The site on this DUF503 domain-containing protein posed a problem of mixed chemistry. Its helices set aliphatic side chains among lysines and small hydroxyl groups, while its loops placed aromatic rings near a carboxylate and exposed backbone. A binder, here an antibody Fv, had to cover the nonpolar patches while compensating polar groups for the water they lost.

Target sequence: MIYAGVARIGLRAAYVRSLKEKRSIVLSLKTKVQHQFKVAVAEVEDLNQHQSIVVAVAAVSNERQRVEETLHHILDYIQDNFDVEIVREEINIEQF

Starting Fv: VH: QVQLVQSGAEVKKPGASVKVSCKASGYNFDINIMHWVRQAPGQGLEWIGKIIIRNDKTHFNQKFEDRATLTVDRSTSTVYMELSSLRSEDTAVYYCAKDLYDYMEYWGQGTTVTVSS VL: DIQMTQSPSSLSASVGDRVTITCRTSGNVYGLLAWYQQKPGKAPKLLIYNADDLEDAVPSRFSGSGSGTDYTLTISSLQPEDFATYYCQHNDGSTVTFGGGTKVEIK

Modelled complex:
């Protein structure tokens, strides 16, 4: 069984003053999440919005519950380590 | 604009505790991560820990985990660092610093803590 | 935890010299590395973030480079105000680590 999950995560960083500053946060978040959880991460929406960050995270496993746990652990990690507000989380897990 | 103003110098005996304040102004305090860093005389920088103001989550350098406490008073925009069971090795200048994208852009003026018998 | 090793621990240089300071990390930090300048009796000042991005109002004679585990701060033409101690720093999300420092002194 192959289960793949994608989380679309919306973040608000109200203190950010420019796209350059946003890119720094996005680089840090992507790198740390990829390294810590061994998942794919990409910025996918609001690319021209300096206070809004939308990233997609993709995880795979042979168990649906492990995909779900990984995605929720990533949300917890972001909330615990970054000064951002999670304003949207959309999780979809499919069997392939 | 952004200012971090720390409390004055402290002289303590071994075994005592010290509580250093850091009052912030010039930005939205509720959206902030505050770090604490110390520097012993003639030594390098040593990170103590951080607090995320929005949710009171803390992370500590393992070395300080059992002795350091970070708290916040949102009504006065002030962060406190308390270090207990002081030893002579804790003699240092203690800095608060405001996080900016994983880095410390603004620093307090430093608070000298001297631990001597 | 990532260990940060700066070299040299100190150096002597003249005004106008090109100065290079290195920071080696025990594991890949993926360019998430900063450089700070500290003068005696003062708080550190952020110079470079994300390995090669200059903080606002930092003179263009400062530059950062590197990737993986090897990072470099360069001062292209040393000025009198640049005699200070320099630190590298990494933040892994939960833990912050500083290098041991590099003192730049007048020759």
């Amino acid at each position: 069984m192959i289960y793949a999950g994608v989380a679309r995560i919306g973040l608000r960083a109200a203190y950010v003053r420019s796209l350059k500053e946003k890119r720094s946060i996005v680089l840090s978040l992507k790198t740390k999440v990829q390294h810590q959880f061994k998942v794919a991460v990409a910025e996918v929406e609001d690319l021209n919005q300096h206070q809004s960050i939308v990233v997609a995270v993709a995880a795979v496993s042979n168990e649906r519950q492990r995909v779900e746990e990984t995605l929720h652990h990533i949300l917890d990690y972001i909330q615990d380590n970054f000064d951002v507000e999670i304003v949207r989380e959309e999780i979809n897990i499919e069997q392939f | 604009q952004v200012q971090l103003v720390q409390s004055g110098a402290e002289v303590k005996k071994p075994g005592a505790s010290v509580k250093v304040s850091c009052k912030a102004s010039g930005y939205n305090f509720d959206i902030n991560i505050m770090h604490w860093v110390r520097q012993a005389p003639g030594q390098g920088l040593e990170w103590i820990g951080k607090i995320i103001i929005r949710n009171d989550k803390t992370h500590f350098n393992q070395k300080f985990e059992d002795r350091a406490t970070l708290t916040v008073d949102r009504s006065t925009s002030t962060v406190y660092m308390e270090l207990s069971s002081l030893r002579s090795e804790d003699t240092a200048v203690y800095y608060c610093a405001k996080d900016l994208y994983d880095y410390m852009e603004y620093w307090g003026q430093g608070t000298t803590v001297t631990v001597s018998s | 935890d990532i260990q940060m090793t700066q070299s040299p621990s100190s150096l002597s240089a003249s005004v106008g010299d090109r100065v290079t300071i290195t920071c080696r990390t025990s594991g890949n930090v993926y360019g998430l590395l900063a450089w700070y300048q500290q003068k005696p009796g003062k708080a550190p000042k952020l110079l470079i973030y994300n390995a090669d991005d200059l903080e606002d109002a930092v003179p263009s004679r400062f530059s950062g480079s590197g990737s993986g585990t090897d990072y470099t701060l360069t001062i292209s033409s040393l000025q009198p105000e640049d005699f200070a101690t320099y630190y590298c720093q990494h933040n892994d999300g939960s833990t912050v680590t500083f290098g041991g420092g590099t003192k730049v002194e007048i020759k």

All structures were computed, and each effect described rests on a model's rating of the predicted interface, with nothing measured. HC and LC mark the binder's heavy and light chains, and residues without either label belong to the target. Numbering is sequential along each chain and follows no antibody scheme.

In the starting model, CDR-H1 and CDR-H2 faced Y15 and the stretch from D80 to V84, while CDR-H3 and the light chain lay along the helical residues from E21 to H35. Each candidate was made from, and compared with, the template, meaning the best design up to that point.

## Candidate 1: HC N32H and R54K

With HC N32H in CDR-H1 and HC R54K in CDR-H2, the candidate came out far behind in the prediction. HC N32 had made a backbone hydrogen bond to D83, while HC R54 had formed a salt bridge with D83 and bonded to the V84 backbone. Lysine keeps the charge but lacks arginine's broad array of donors. That may have mattered, although no reliable binding geometry emerged and the replacements were not separated.

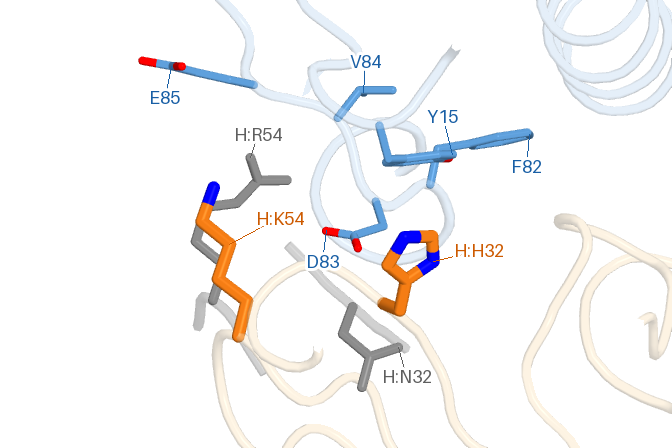
HC R54K and HC N32H near Y15, D83 and V84, with old side chains gray, new ones orange and target residues blue. The close-ups each come from a single predicted structure, whose polar contacts are dashed; a bond that most other predictions lack is treated as absent in the text.

## Candidate 2: LC G93Y

LC G93Y, in CDR-L3, was expected to give a weaker binder. The glycine had only grazed K32, Y77 and N81, and with tyrosine the model could not place the Fv confidently. The ring may have been too bulky for that space.

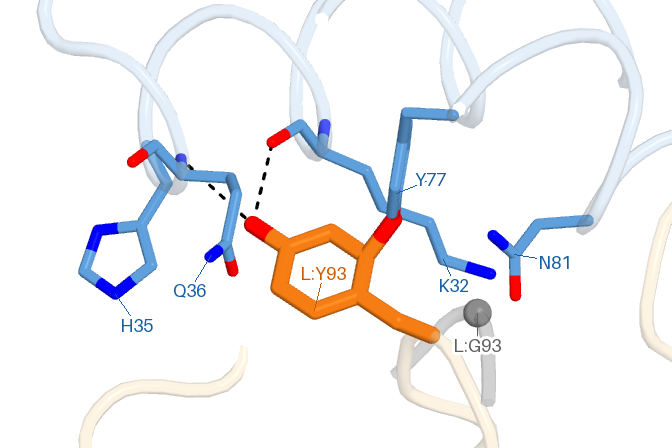
LC G93Y beside target K32, Y77 and N81.

## Candidate 3: LC Y30D

The CDR-L1 replacement LC Y30D fell far behind in the prediction. Tyrosine had rested against T31 and H35, and a short, strongly hydrated carboxylate probably covered that helical surface poorly. The new complex was too uncertain to confirm this.

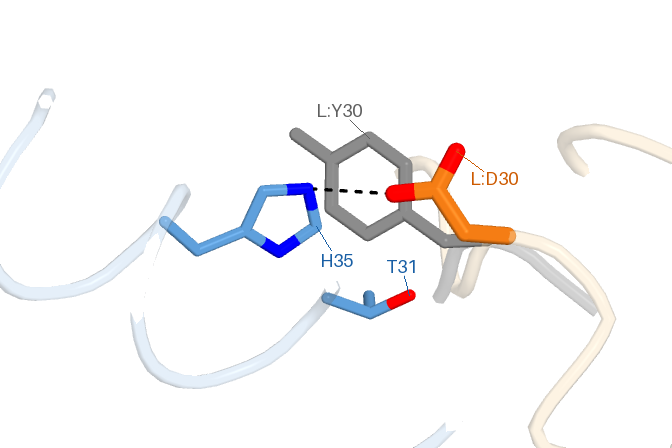
LC Y30D with target T31 and H35.

## Candidate 4: LC Y30N and S94Q

Pairing LC Y30N with LC S94Q in CDR-L3 gave a much weaker predicted binder. The ring against T31 and H35 was again removed, whereas LC S94 had merely brushed N81. No dependable arrangement was found. Since asparagine is neutral, ring loss offered an explanation shared with candidate 3, though the glutamine may have contributed.

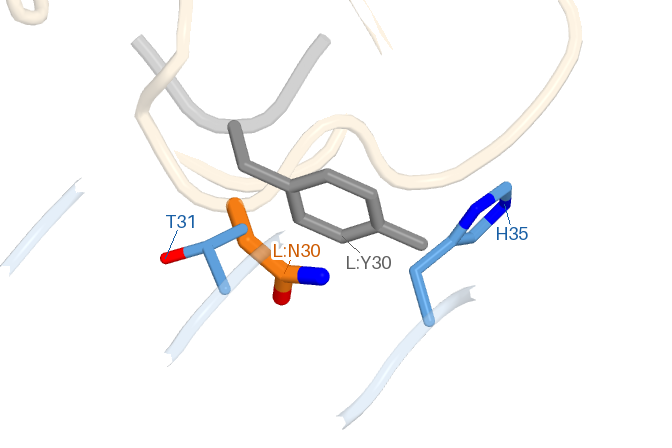
LC Y30N beside target T31 and H35.

## Candidate 5: HC I31Y and LC G93Y

This candidate combined HC I31Y in CDR-H1 with LC G93Y and came out behind in the prediction. HC I31 had leaned on Y15, and LC G93 had lain near K32, Y77 and N81; the new contacts could not be assigned. Because LC G93Y had been unfavorable alone, the result said little about HC I31Y.

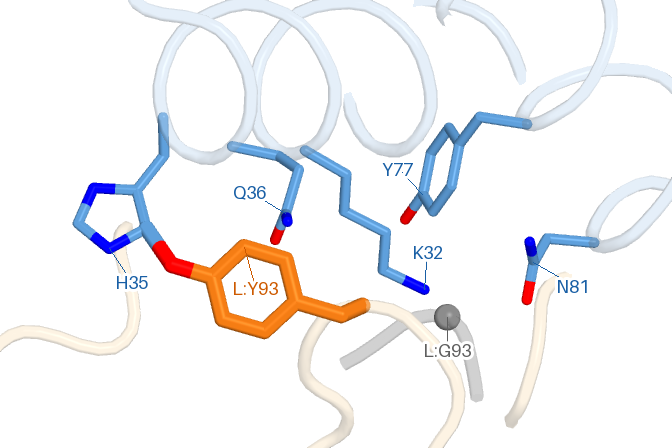
LC G93Y among target K32, H35, Y77 and N81.

## Candidate 6: HC R54I and LC G93D

A much weaker binder was expected from HC R54I with LC G93D. Isoleucine could not reproduce arginine's bonds to D83 and the V84 backbone, and aspartate added charge where glycine had skirted K32, Y77 and N81. Either could have contributed, and the model settled on no convincing complex.

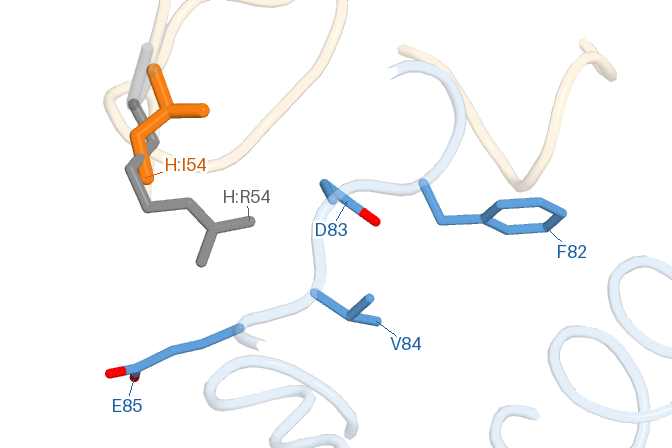
HC R54I next to target F82, D83, V84 and E85.

## Candidate 7: HC Y103F and LC Y30G

HC Y103F in CDR-H3, together with LC Y30G, trailed the template in the prediction. HC Y103 had scarcely reached S24, so its hydroxyl seemed a smaller loss than the entire LC Y30 side chain on T31 and H35. Without a trustworthy structure, that remained an inference.

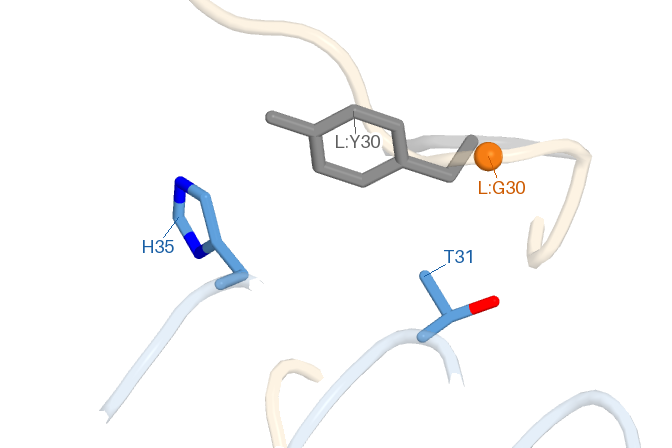
LC Y30G opposite target T31 and H35.

## Candidate 8: HC D102E

HC D102E, in CDR-H3, came out far behind in the prediction. Aspartate had hydrogen-bonded to S28 and formed a salt bridge with K32. Glutamate kept the charge and added only a methylene, yet the Fv's placement became uncertain. The site apparently required the carboxylate at a particular distance from the backbone.

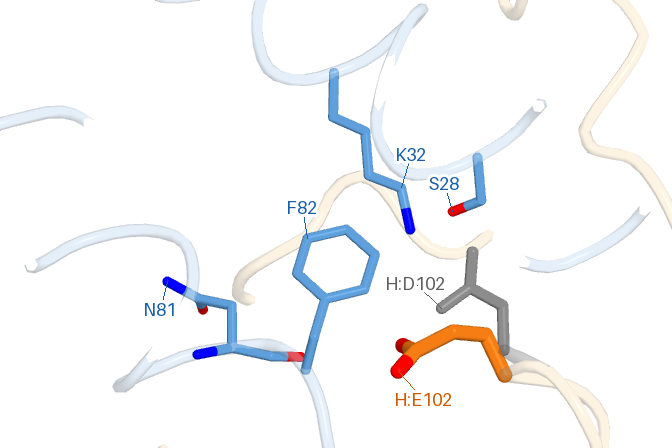
HC D102E, laid onto the template's pose, near target S28 and K32.

## Candidate 9: HC I33S

The CDR-H1 replacement HC I33S came out ahead in the prediction and became the template. Isoleucine had pressed hydrocarbon against D83, whereas serine hydrogen-bonded to it through both side chain and backbone, plausibly a better match for a carboxylate.

Neighboring contacts shifted too. HC I31 reached A14, HC N32 met Y15, and HC K50 bonded to the N81 backbone. The gain came even though D83 lost its backbone hydrogen bond with HC N32 and its salt bridge with HC R54.

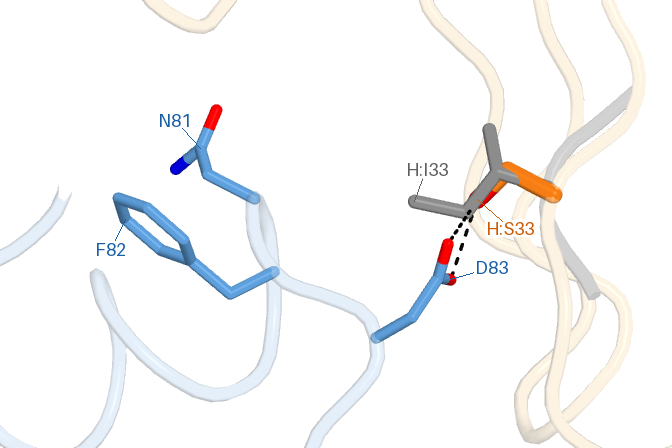
HC I33S with target N81, F82 and D83.

## Candidate 10: HC I31V and LC L32N

Combining HC I31V with LC L32N in CDR-L1 was expected to weaken binding greatly. HC I31 had covered A14 and Y15, and LC L32 had nestled among L27, S28, T31 and K32. The variant could not be positioned reliably. A polar amide probably suited the leucine's niche poorly, but the valine's share was unknown.

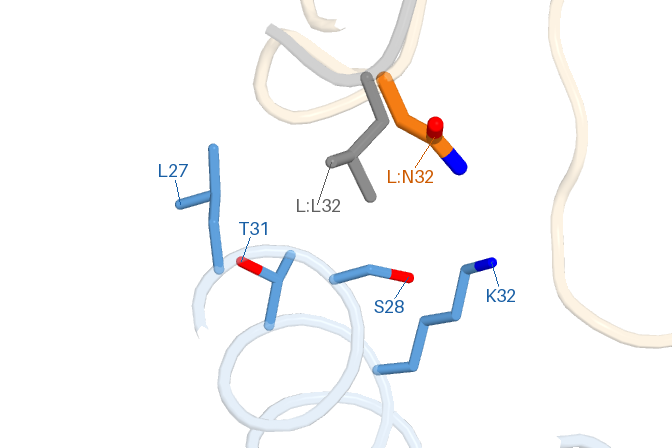
LC L32N, superimposed on the template's pose, amid target L27, S28, T31 and K32.

## Candidate 11: HC S33G and R54H

The prediction put HC S33G with HC R54H behind the template. Glycine retained the backbone hydrogen bond to D83 but had no hydroxyl to offer. Arginine had bonded to the backbone of Q79, F82 and V84, while histidine only skimmed F82 and V84. The HC K50 bond to N81 and the HC I52 contact with D80 also disappeared, suggesting a general loosening around this loop.

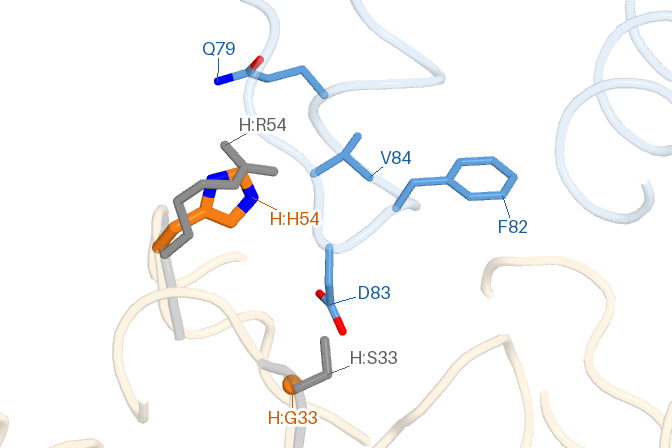
HC R54H and HC S33G near target Q79, F82, D83 and V84.

## Candidate 12: LC Y30D and D53N

LC Y30D, joined by LC D53N in CDR-L2, yielded a weaker predicted binder. This time LC D30 could be modelled, touching T31 and hydrogen-bonding to H35. LC N53 stayed against K20 but gave up the salt bridge to R23, and HC N32 left Y15. The new hydrogen bond apparently did not repay the combined losses.

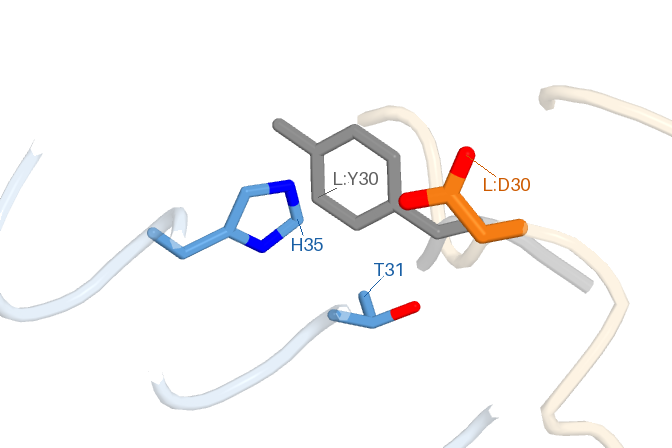
LC Y30D facing target T31 and H35.

## Candidate 13: LC L32Y

On its own, LC L32Y landed far behind in the prediction. Leucine had fitted against L27, S28, T31 and K32, and tyrosine left no credible docking arrangement. Taken with candidate 10, this suggested that the niche favored a nonpolar side chain of moderate size.

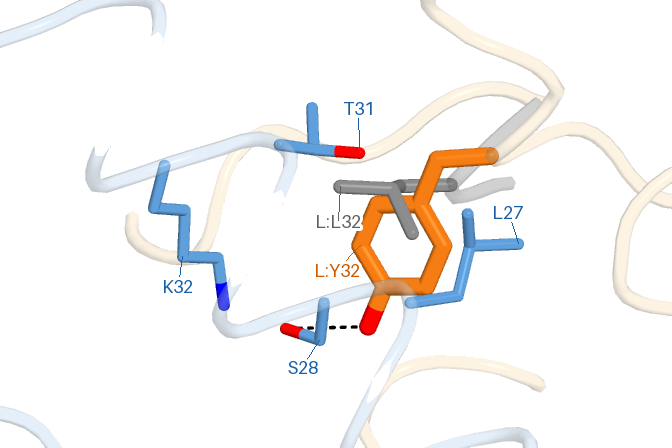
LC L32Y with target L27, S28, T31 and K32.

## Candidate 14: HC I31Y and Y101F

The candidate carrying HC I31Y and the CDR-H3 replacement HC Y101F was expected to be a stronger binder, and both were carried forward. HC Y31 kept the contacts with A14 and Y15. HC Y101 had lain against E21, S24 and I25, whereas phenylalanine met I25, S28 and F82. HC L100 gained contact with E21, and HC I52 lost D80.

Removing the hydroxyl may have let the ring settle into less polar surroundings, while HC Y31 may have offered Y15 a broader face. Neither replacement could be credited alone.

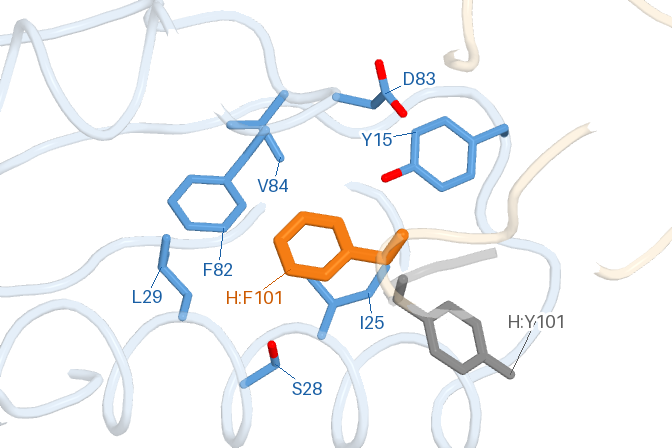
HC Y101F among target Y15, I25, S28 and F82.

## Candidate 15: HC Y31V and LC G93M

HC Y31V with LC G93M came out behind in the prediction. Valine held Y15 but lost A14, and HC L100 also parted from Y15. Methionine lay against K32, N81 and F82, which glycine had hardly reached. Its added contact either failed to offset the losses around Y15 or brought crowding of its own.

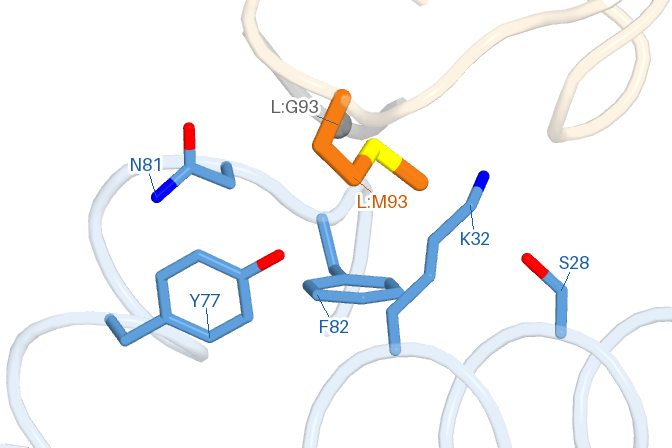
LC G93M near target K32, N81 and F82.

## Candidate 16: HC H59K and D99H

Weaker binding was predicted for HC H59K in CDR-H2 plus HC D99H in CDR-H3. HC H59 had hydrogen-bonded to N81 and the D80 backbone, but lysine made only glancing contact. HC D99H removed a negative charge close to D83, and HC F101 shifted from S28 and F82 toward E21 and S24. Any relief from repulsion seemed to be outweighed, perhaps by the lost hydrogen bonds.

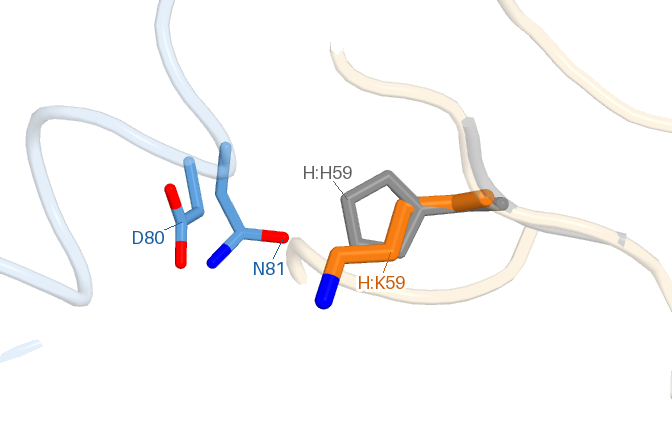
HC H59K beside target D80 and N81.

## Candidate 17: HC R54S

HC R54S alone was expected to make a much weaker binder. Arginine had reached the V84 backbone, whereas serine only brushed D83. New contacts from HC I52 to D83, LC Y49 to S24 and LC N50 to L27 did not compensate. As the template already lacked the arginine's salt bridge, the result pointed to the value of its reach and backbone hydrogen bonding.

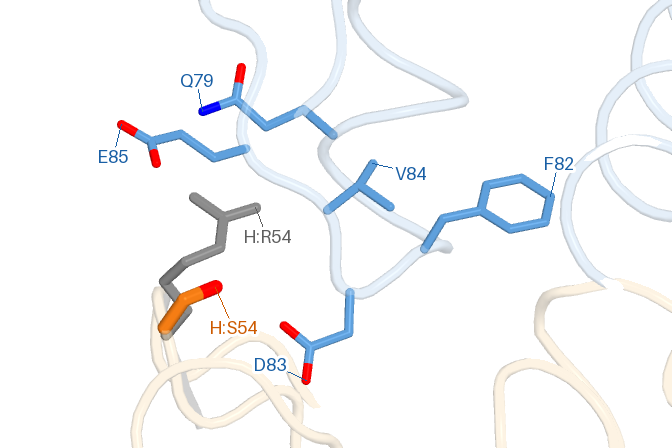
HC R54S with target Q79, D83 and V84.

## Candidate 18: HC D99E and LC G93S

Together, HC D99E and LC G93S came out ahead in the prediction and were kept. Serine fitted against K32 and N81 and hydrogen-bonded to K32, where glycine had offered little. HC E99 still held a like charge near D83, so its contacts explained no gain. HC F101 exchanged S28 for E21 and S24, while HC N32 left Y15 and HC L100 left E21. The serine's bond was a plausible cause, but it was not tested alone.

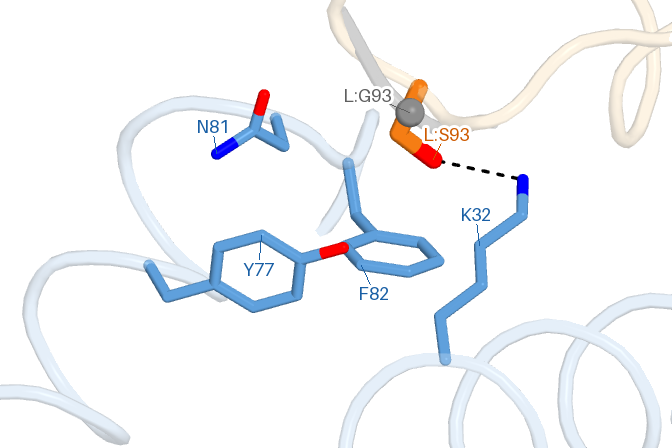
LC G93S beside target K32, Y77, N81 and F82.

## What the predictions favored

Candidate 18 was the best design overall and was expected to be a much stronger binder than the starting Fv. It carried HC I31Y, HC I33S, HC D99E, HC Y101F and LC G93S.

Final Fv: VH: QVQLVQSGAEVKKPGASVKVSCKASGYNFDYNSMHWVRQAPGQGLEWIGKIIIRNDKTHFNQKFEDRATLTVDRSTSTVYMELSSLRSEDTAVYYCAKELFDYMEYWGQGTTVTVSS VL: DIQMTQSPSSLSASVGDRVTITCRTSGNVYGLLAWYQQKPGKAPKLLIYNADDLEDAVPSRFSGSGSGTDYTLTISSLQPEDFATYYCQHNDSSTVTFGGGTKVEIK

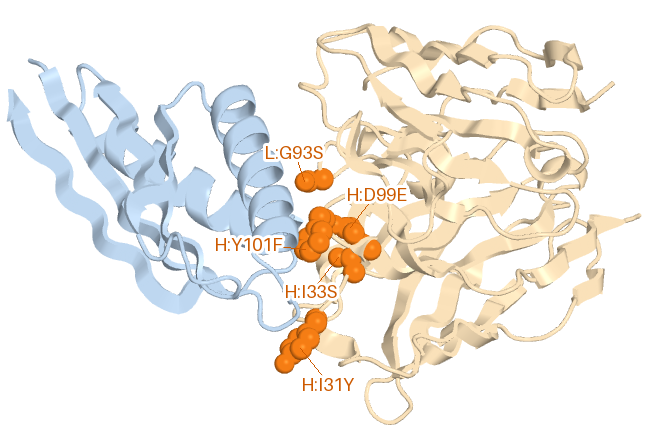
The whole final complex, with the target pale blue, the binder pale orange and side chains that differ from the start as orange spheres.

Along the target's Q79 to V84 stretch, the predictions favored well-placed hydrogen bonding groups: a small hydroxyl at HC 33 for D83, arginine at HC 54 for the V84 backbone, and histidine at HC 59 for D80 and N81. HC K50 and HC N55 added bonds to the backbone of N81 and Q79, respectively.

On the helical face, they favored an aromatic ring at LC 30 over T31 and H35, leucine at LC 32, and aspartate at HC 102 for S28 and K32. With support only from paired replacements, they also favored tyrosine at HC 31 against A14 and Y15, phenylalanine at HC 101 against I25, and a small polar residue at LC 93 beside K32.

The predictions argued against bulk at LC 93, removal of the LC 30 ring, and a larger or more polar residue at LC 32. Preserving charge was no safeguard: candidates with glutamate at HC 102 or, in a pair, lysine at HC 54 fell far behind, suggesting that this target selected for the length and shape of a side chain as well as its charge.